# Design review: a minibinder for a DUF5685 family protein

Target, a DUF5685 family protein from Eubacteriales: MENLKKLEDEKSTNIDAVSNTFGNLMGEIFSYKDDQYRDDLRNIGFNIGKYIYTLDAYEDLDKDVKKGRYNPFIEYIDKKEELKQKVDRLISISLGYLAQSIDNLHIKANINIIENIVYSGVYLRYKNILNKGCEVNVQQSYL

Starting binder, 65 residues: MNNEKYKRIIEKFREAIKKRGIKSVFDINSPHFEKIEKELKEVNPDLTPTEVALIMILLFATYSR

Folding the sequences together gives this model.
């Protein structure tokens, strides 16, 4: 918490530093039980935290700039296609580690619920958000 | 059915978030996690503790802002 606030107060554009700090917070929150699953749940929380932070920063860039608020992607305000490609790569990496960590839990009975949330709730949500900017631009072109 | 169970989990998660006045995922803390985990278990008693923890982590990723 304090480390993330410090990086944001300093106007850091190091997305790895800020997203890792939030990922560590999420990892600690979700791994507080001392059992055999703790390390895998920490990694899952960490990678979900990076996903959340990175995707929210992407979604909020225009609004944050307009309101004079901090955003780690400020340098990309005029480079939206480059930012989209960068965010796509960052999130793909985090979701790859997420999938590996979930596999390590060896869930059997309710794996279909887990897979539905991962695909429809996590994966497709990120793809839809990245494509939404393109959809808005296309709609404006036809008007 | 899996689709109906999925819907119950989503509905309960959204109720739990709203009940606590959580407006952003950045507002989440350990007491919130423990309470929401308990409420998810109430609706889905056949889930293991590890499954509930995992489902909760994943649902925070789906939380819009």
């Amino acid at each position: 918490m304090e480390n993330l606030k410090k990086l944001e107060d300093e106007k850091s554009t190091n997305i790895d530093a800020v997203s890792n700090t939030f990922g560590n917070l999420m990892g600690e929150i979700f791994s507080y039980k001392d059992d055999q699953y703790r390390d895998d749940l920490r990694n899952i929380g960490f990678n979900i935290g990076k996903y959340i932070y990175t995707l929210d920063a992407y979604e909020d860039l225009d609004k944050d700039v307009k309101k004079g608020r901090y955003n780690p992607f400020i340098e990309y305000i005029d480079k939206k296609e480059e930012l989209k490609q960068k965010v796509d790569r960052l999130i793909s990496i985090s979701l790859g580690y997420l999938a590996q960590s979930i596999d390590n839990l060896h869930i059997k009975a309710n794996i279909n619920i887990i897979e539905n949330i991962v695909y429809s709730g996590v994966y497709l949500r990120y793809k839809n958000i990245l494509n939404k900017g393109c959809e808005v631009n296309v709609q404006q072109s036809y008007l | 059915m899996n689709n109906e169970k999925y819907k119950r989990i989503i509905e309960k998660f959204r109720e739990a978030i709203k009940k606590r006045g959580i407006k952003s995922v950045f507002d989440i803390n350990s007491p919130h996690f423990e309470k929401i985990e308990k409420e998810l278990k109430e609706v889905n008693p056949d889930l293991t503790p590890t499954e509930v923890a995992l489902i909760m982590i994943l649902l925070f990723a789906t939380y819009s802002r």

The site is a largely helical, hydrophobic surface. The binder's third helix lies across target Phe30, Ile44, Ile48, Ile114 and Ile117. Its first helix covers one flank at target Ile113 and Asn116, while its second helix and the preceding loop cover the other, from target Phe22 to Tyr32.

All structures here are computed, and each effect comes from comparing predicted interfaces, not from measurement. Each mutant is built on and judged against the template, meaning the best design so far. Residues belong to the binder unless marked as the target's.

## The two flanks

The first mutant combines N3E and Y6R in helix 1. Asn3 makes no lasting contact, while Tyr6 rests on target Asn116 and Ile117. Modelled in complex with the target, this variant is seemingly a stronger binder, and it becomes the template. Arg6 lies against target Ile113 and hydrogen-bonds to target Asn116. Glu3 stays free, so the arginine is the likelier contributor, though the two are not separated.

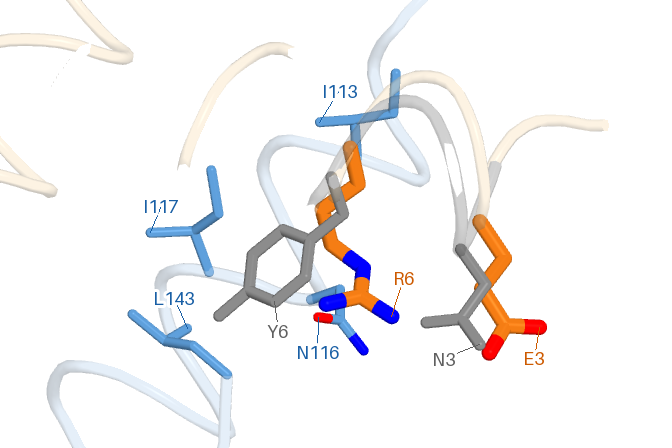
Y6R and N3E near target Ile113, Asn116 and Ile117, with old side chains gray, new ones orange and target residues blue. In every panel, a dashed line is a polar contact in that particular model; the text counts only contacts that most of the models share.

F26L and E34D shorten two side chains: loop residue Phe26, which touches target Phe22 and Tyr53, and Glu34 in helix 2, which touches target Tyr32. The predicted binding outcome, compared with the template, is a wash, and neither is kept. Leu26 meets target Met1 and Phe22, and Asp34 hydrogen-bonds to target Tyr32, apparently an even trade.

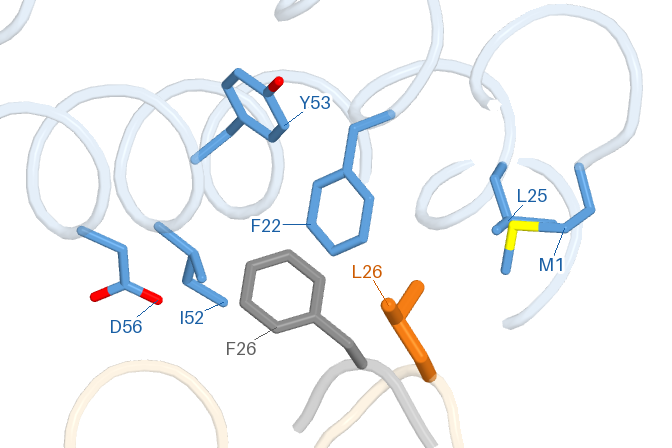
F26L with target Met1, Phe22 and Tyr53.

Next come N2R, R14K and F33Y. Asn2 contacts target Ile113, Arg14 grazes target Leu143, and Phe33 in helix 2 sits against target Phe30 and Tyr32. The short version of the prediction: likely worse binding, so the template stands. Arg2 and Lys14 make little or no contact. Tyr33 keeps the aromatic packing, but its hydroxyl may be unwelcome in this greasy patch.

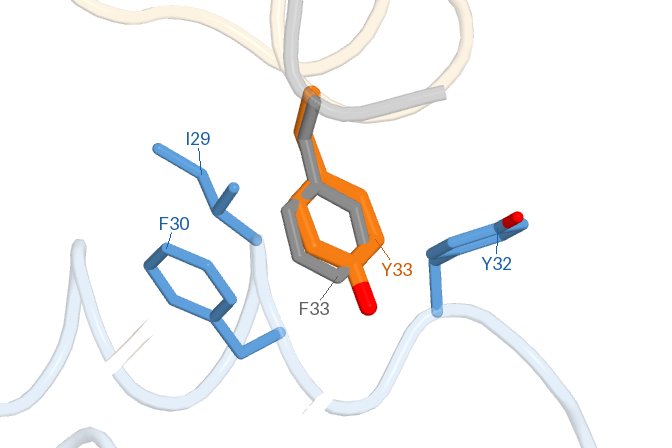
F33Y with target Ile29, Phe30 and Tyr32.

## The central helix and the loops

S30P, I57A and R65K arrive together. Ser30 brushes target Ile29, Ile57 in helix 3 presses on target Phe30, Ile44 and Ile48, and Arg65 forms salt bridges with target Glu59 and Asp60. The modelled variant appears to bind more strongly, and all three mutations carry forward. Pro30 settles on target Ile29, Ala57 retains only target Phe30, and Lys65 has no stable partner. Contacts explain this poorly; proline may steady helix 2, or alanine may relieve crowding.

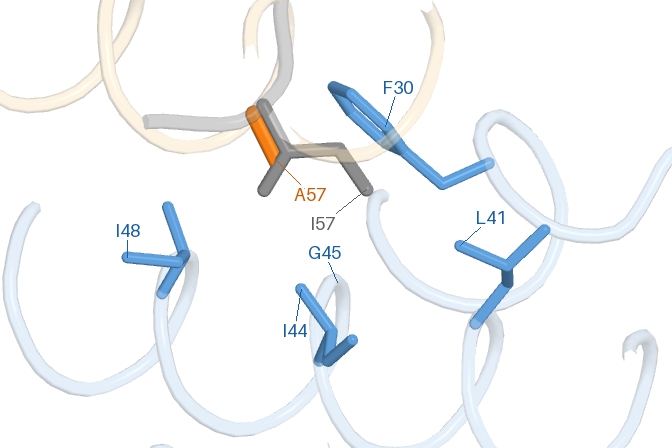
I57A with target Phe30, Ile44 and Ile48.

F26L now returns alone, removing a ring that touches target Phe22, Ile52, Tyr53 and Asp56. Against the template, the computed outcome is a draw, and Phe26 stays. Leu26 again reaches target Met1 and Phe22, suggesting that a smaller hydrophobic side chain suffices here.

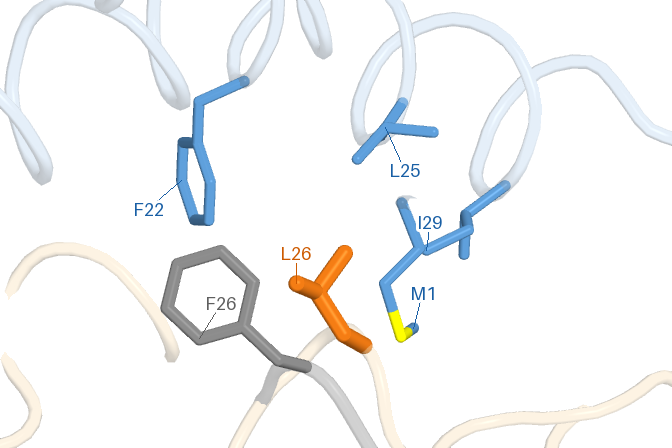
F26L with target Met1, Phe22 and Leu25, the old binder laid onto the new pose.

The next mutant carries R6K, M56E and L58F. Arg6 hydrogen-bonds to target Asn116; in helix 3, Met56 skims target Phe30 and Leu58 rests on target Ile117 and Val118. In short, much worse binding is expected, and the set is dropped. Lys6 preserves the hydrogen bond, Glu56 finds no partner, and Phe58 extends to target Ile48, Leu98 and Ile102, among others. More contact need not mean better fit: the ring may overfill the space, or the new charge may sit badly near nonpolar surface.

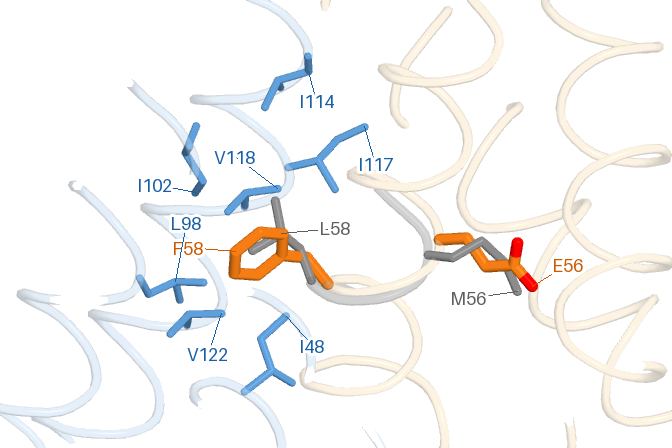
L58F and M56E with target Ile48, Leu98, Ile102 and Val118.

L47T and M56W replace a loop leucine lying against target Asn110 and the methionine at the edge of target Phe30. In the modelled complex this looks like a far weaker binder, and it is set aside. Thr47 hydrogen-bonds to target Asn110, but Trp56 makes no steady contact, the binder shifts, and Asn2 and Lys5 leave target Ile113. Either mutation could be disturbing how the helices sit.

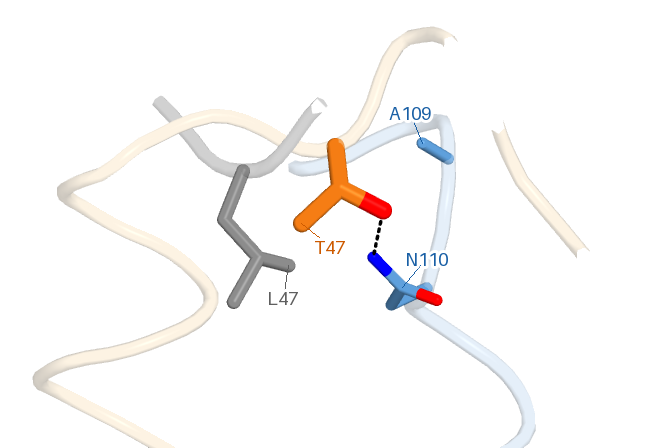
L47T with target Ala109 and Asn110.

D46H, A57I and S64A follow. Asp46 grazes target Asn110, Ala57 touches target Phe30, and Ser64 in the tail hydrogen-bonds to target Arg125. The predicted outcome relative to the template is a large loss, so none is retained. His46 remains peripheral, Ile57 regains target Ile44 and Ile48, and Ala64 gives up the hydrogen bond. That missing bond and renewed crowding at 57 are both plausible causes.

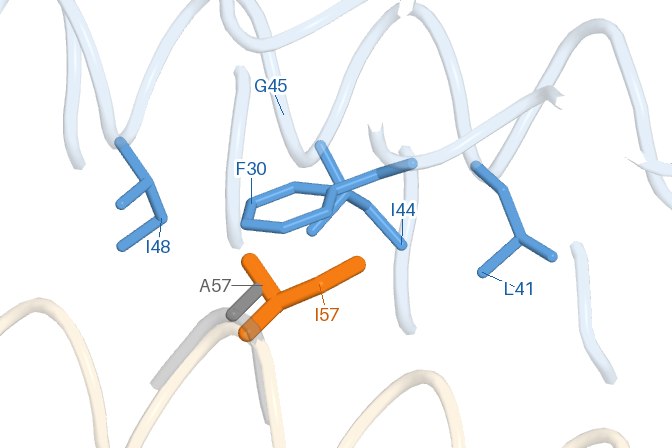
A57I with target Phe30, Ile44 and Ile48.

## The patch around target Phe30 and Tyr32

N2A, F26L and A53I alter Asn2 beside target Ile113, Phe26 beside target Phe22 and Ile52, and Ala53 in helix 3, which reaches only target Leu41. The prediction in brief: likely better binding, and this is the new template. Ile53 adds target Phe30, Tyr32 and Lys33, Leu26 meets target Phe22 and Leu25, and Ala2 hardly engages. Since F26L alone changes little, isoleucine filling spare room is a reasonable but unproven explanation.

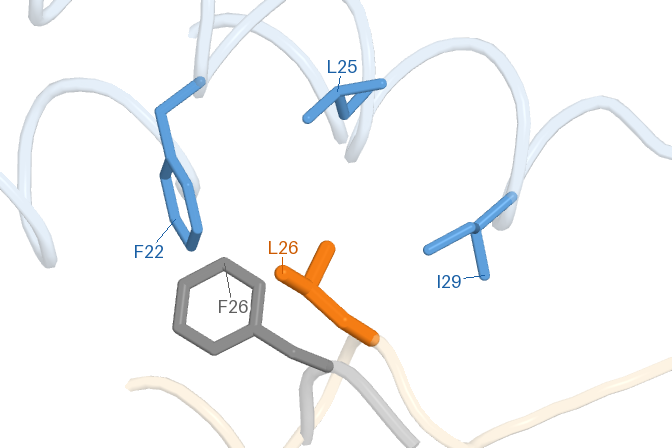
F26L with target Phe22, Leu25 and Ile29, the old binder laid onto the new pose.

F33R, L47A and I53L change Phe33 and Ile53, which share target Phe30 and Tyr32, and Leu47 beside target Asn110. As modelled, the variant seems a much weaker binder and is discarded. Arg33 hydrogen-bonds to the backbone of target Ile29 but leaves target Phe30. Leu53 keeps only target Phe30, and Ala47 scarcely reaches its partner. Packing thins at all three positions, which probably outweighs the new bond.

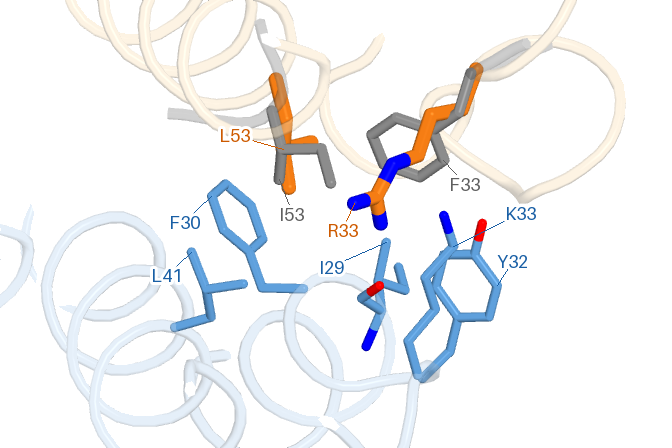
F33R and I53L with target Ile29, Phe30, Tyr32 and Leu41.

V25E, F33M and P49A come next. Loop residue Val25 lies on target Met26 and Phe30, Phe33 on target Ile29, Phe30 and Tyr32, and Pro49 just reaches target Lys33. With the template as reference, the computed outcome is a loss, and nothing carries forward. Met33 keeps the same partners and Ala49 contacts target Lys33. Glu25 sits among hydrophobic residues and close to target Asp56, so burial of its charge and repulsion may both contribute.

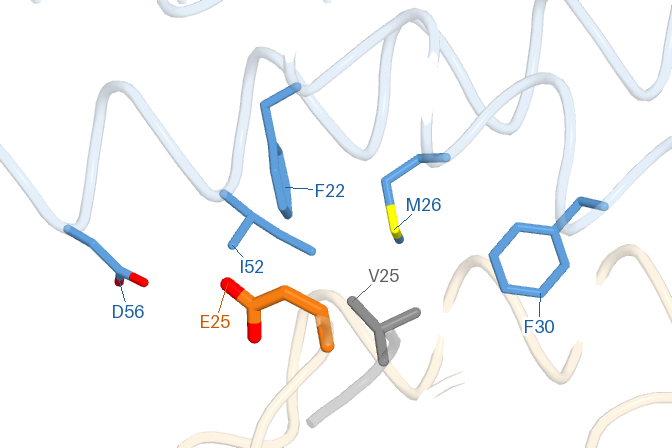
V25E with target Phe22, Met26, Ile52 and Asp56.

## Helices 1 and 2

R6M stands alone, replacing an arginine that in this template lies along target Ile113, Asn116 and Ile117 without its earlier hydrogen bond. The short version: better predicted binding, and Met6 joins the template. It touches target Asn116 and Ile117, while Ala61 gains target Ile52 and Thr62 bonds to the backbone of target Gly121. A flexible, uncharged chain may cover this surface without the cost of stripping water from a charge.

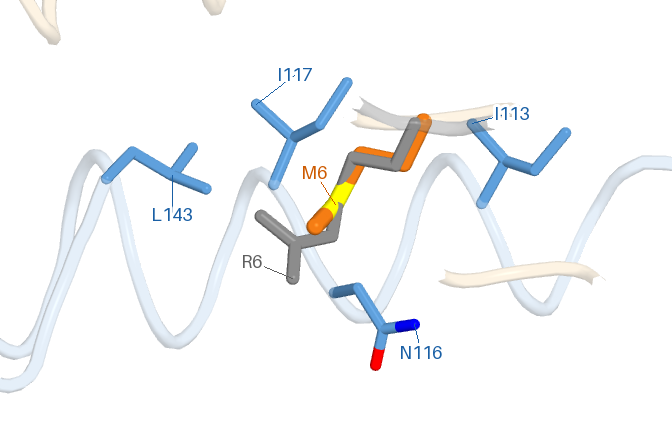
R6M with target Ile113, Asn116 and Ile117.

I28V and F33L trim two residues that contact target Ile29, with Phe33 also covering target Phe30 and Tyr32. The modelled mutant is apparently a weaker binder and is not adopted. Val28 nearly loses contact, whereas Leu33 keeps the ring's partners. The smaller side chains probably cover the patch less completely.

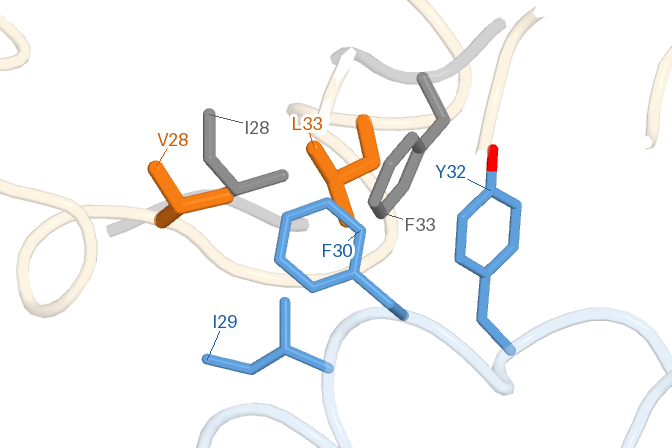
F33L and I28V with target Ile29, Phe30 and Tyr32.

## Target Asn110 and the start of helix 3

E51D shortens a helix 3 glutamate that touches target Ile107 and hydrogen-bonds to target Asn110. The predicted outcome against the template is a wash, so Glu51 remains. Asp51 loses target Ile107 but holds the hydrogen bond, which may be the more useful interaction.

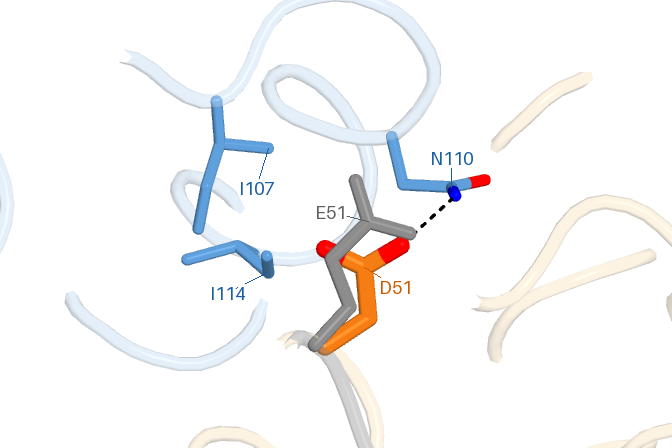
E51D with target Ile107, Asn110 and Ile114.

N44T changes a loop asparagine that also hydrogen-bonds to target Asn110. Put briefly, far worse binding is predicted, and Asn44 stays. Thr44 has no steady target contact. The shorter, branched side chain probably cannot reach its partner and may also distort the loop.

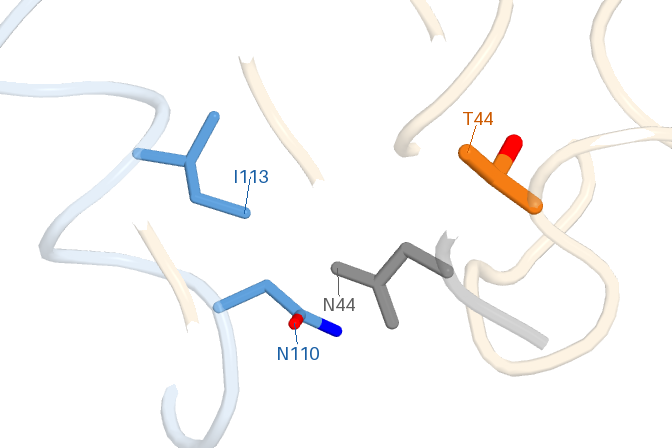
N44T with target Asn110 and Ile113.

D46T and I53Y replace Asp46, now hydrogen-bonded to target Asn110, and Ile53, which lies against target Phe30, Tyr32 and Leu41. Modelled with the target, this variant is seemingly a far weaker binder, and the template is unchanged. Thr46 still bonds to target Asn110. The binder's Tyr53 hydrogen-bonds to target Tyr32 but loses target Phe30, suggesting that the ring fits poorly, although D46T may share responsibility.

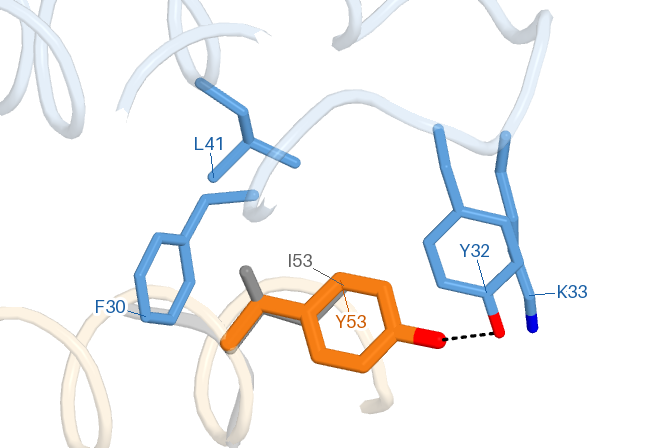
I53Y with target Phe30, Tyr32, Lys33 and Leu41.

## The whole interface

The best design is the template produced by R6M. It carries N2A, N3E, Y6M, F26L, S30P, A53I, I57A and R65K, and is predicted to bind far better than the start, with a confidently modelled interface.

Its sequence: MAEEKMKRIIEKFREAIKKRGIKSVLDINPPHFEKIEKELKEVNPDLTPTEVILIMALLFATYSK

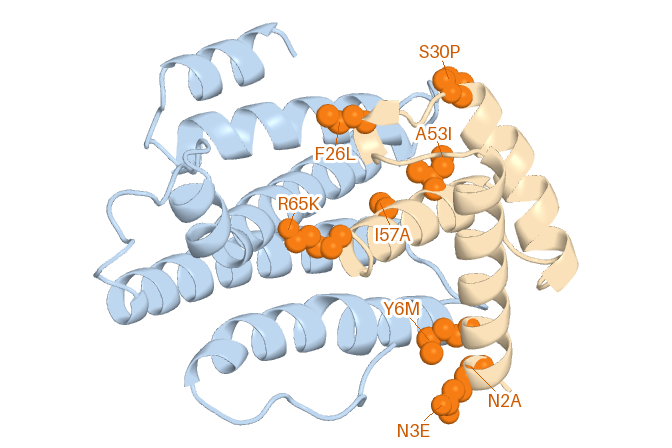
The final complex, with the target pale blue, the binder pale orange and side chains that differ from the start as orange spheres.

The predictions favor a hydrophobic third helix with carefully sized side chains. Leu54, Ile55, Leu58 and Leu59 cover the surface around target Ile114 and Ile117, with isoleucine at 53 and alanine at 57 beside target Phe30. Mutants bearing leucine or tyrosine at 53, isoleucine at 57, phenylalanine at 58, or replacements for Leu47 or Met56 all fare much worse, though always alongside other mutations.

On the flanks, the models favor methionine over arginine at 6 and accept leucine or phenylalanine at 26. Combined mutants also suggest keeping phenylalanine at 33 and isoleucine at 28, and avoiding negative charge at 25.

Among polar contacts, the clearest predicted need is Asn44 bonded to target Asn110, while either acidic residue serves at 51. On less direct evidence, the predictions also favor keeping the Ser64 hydroxyl for target Arg125.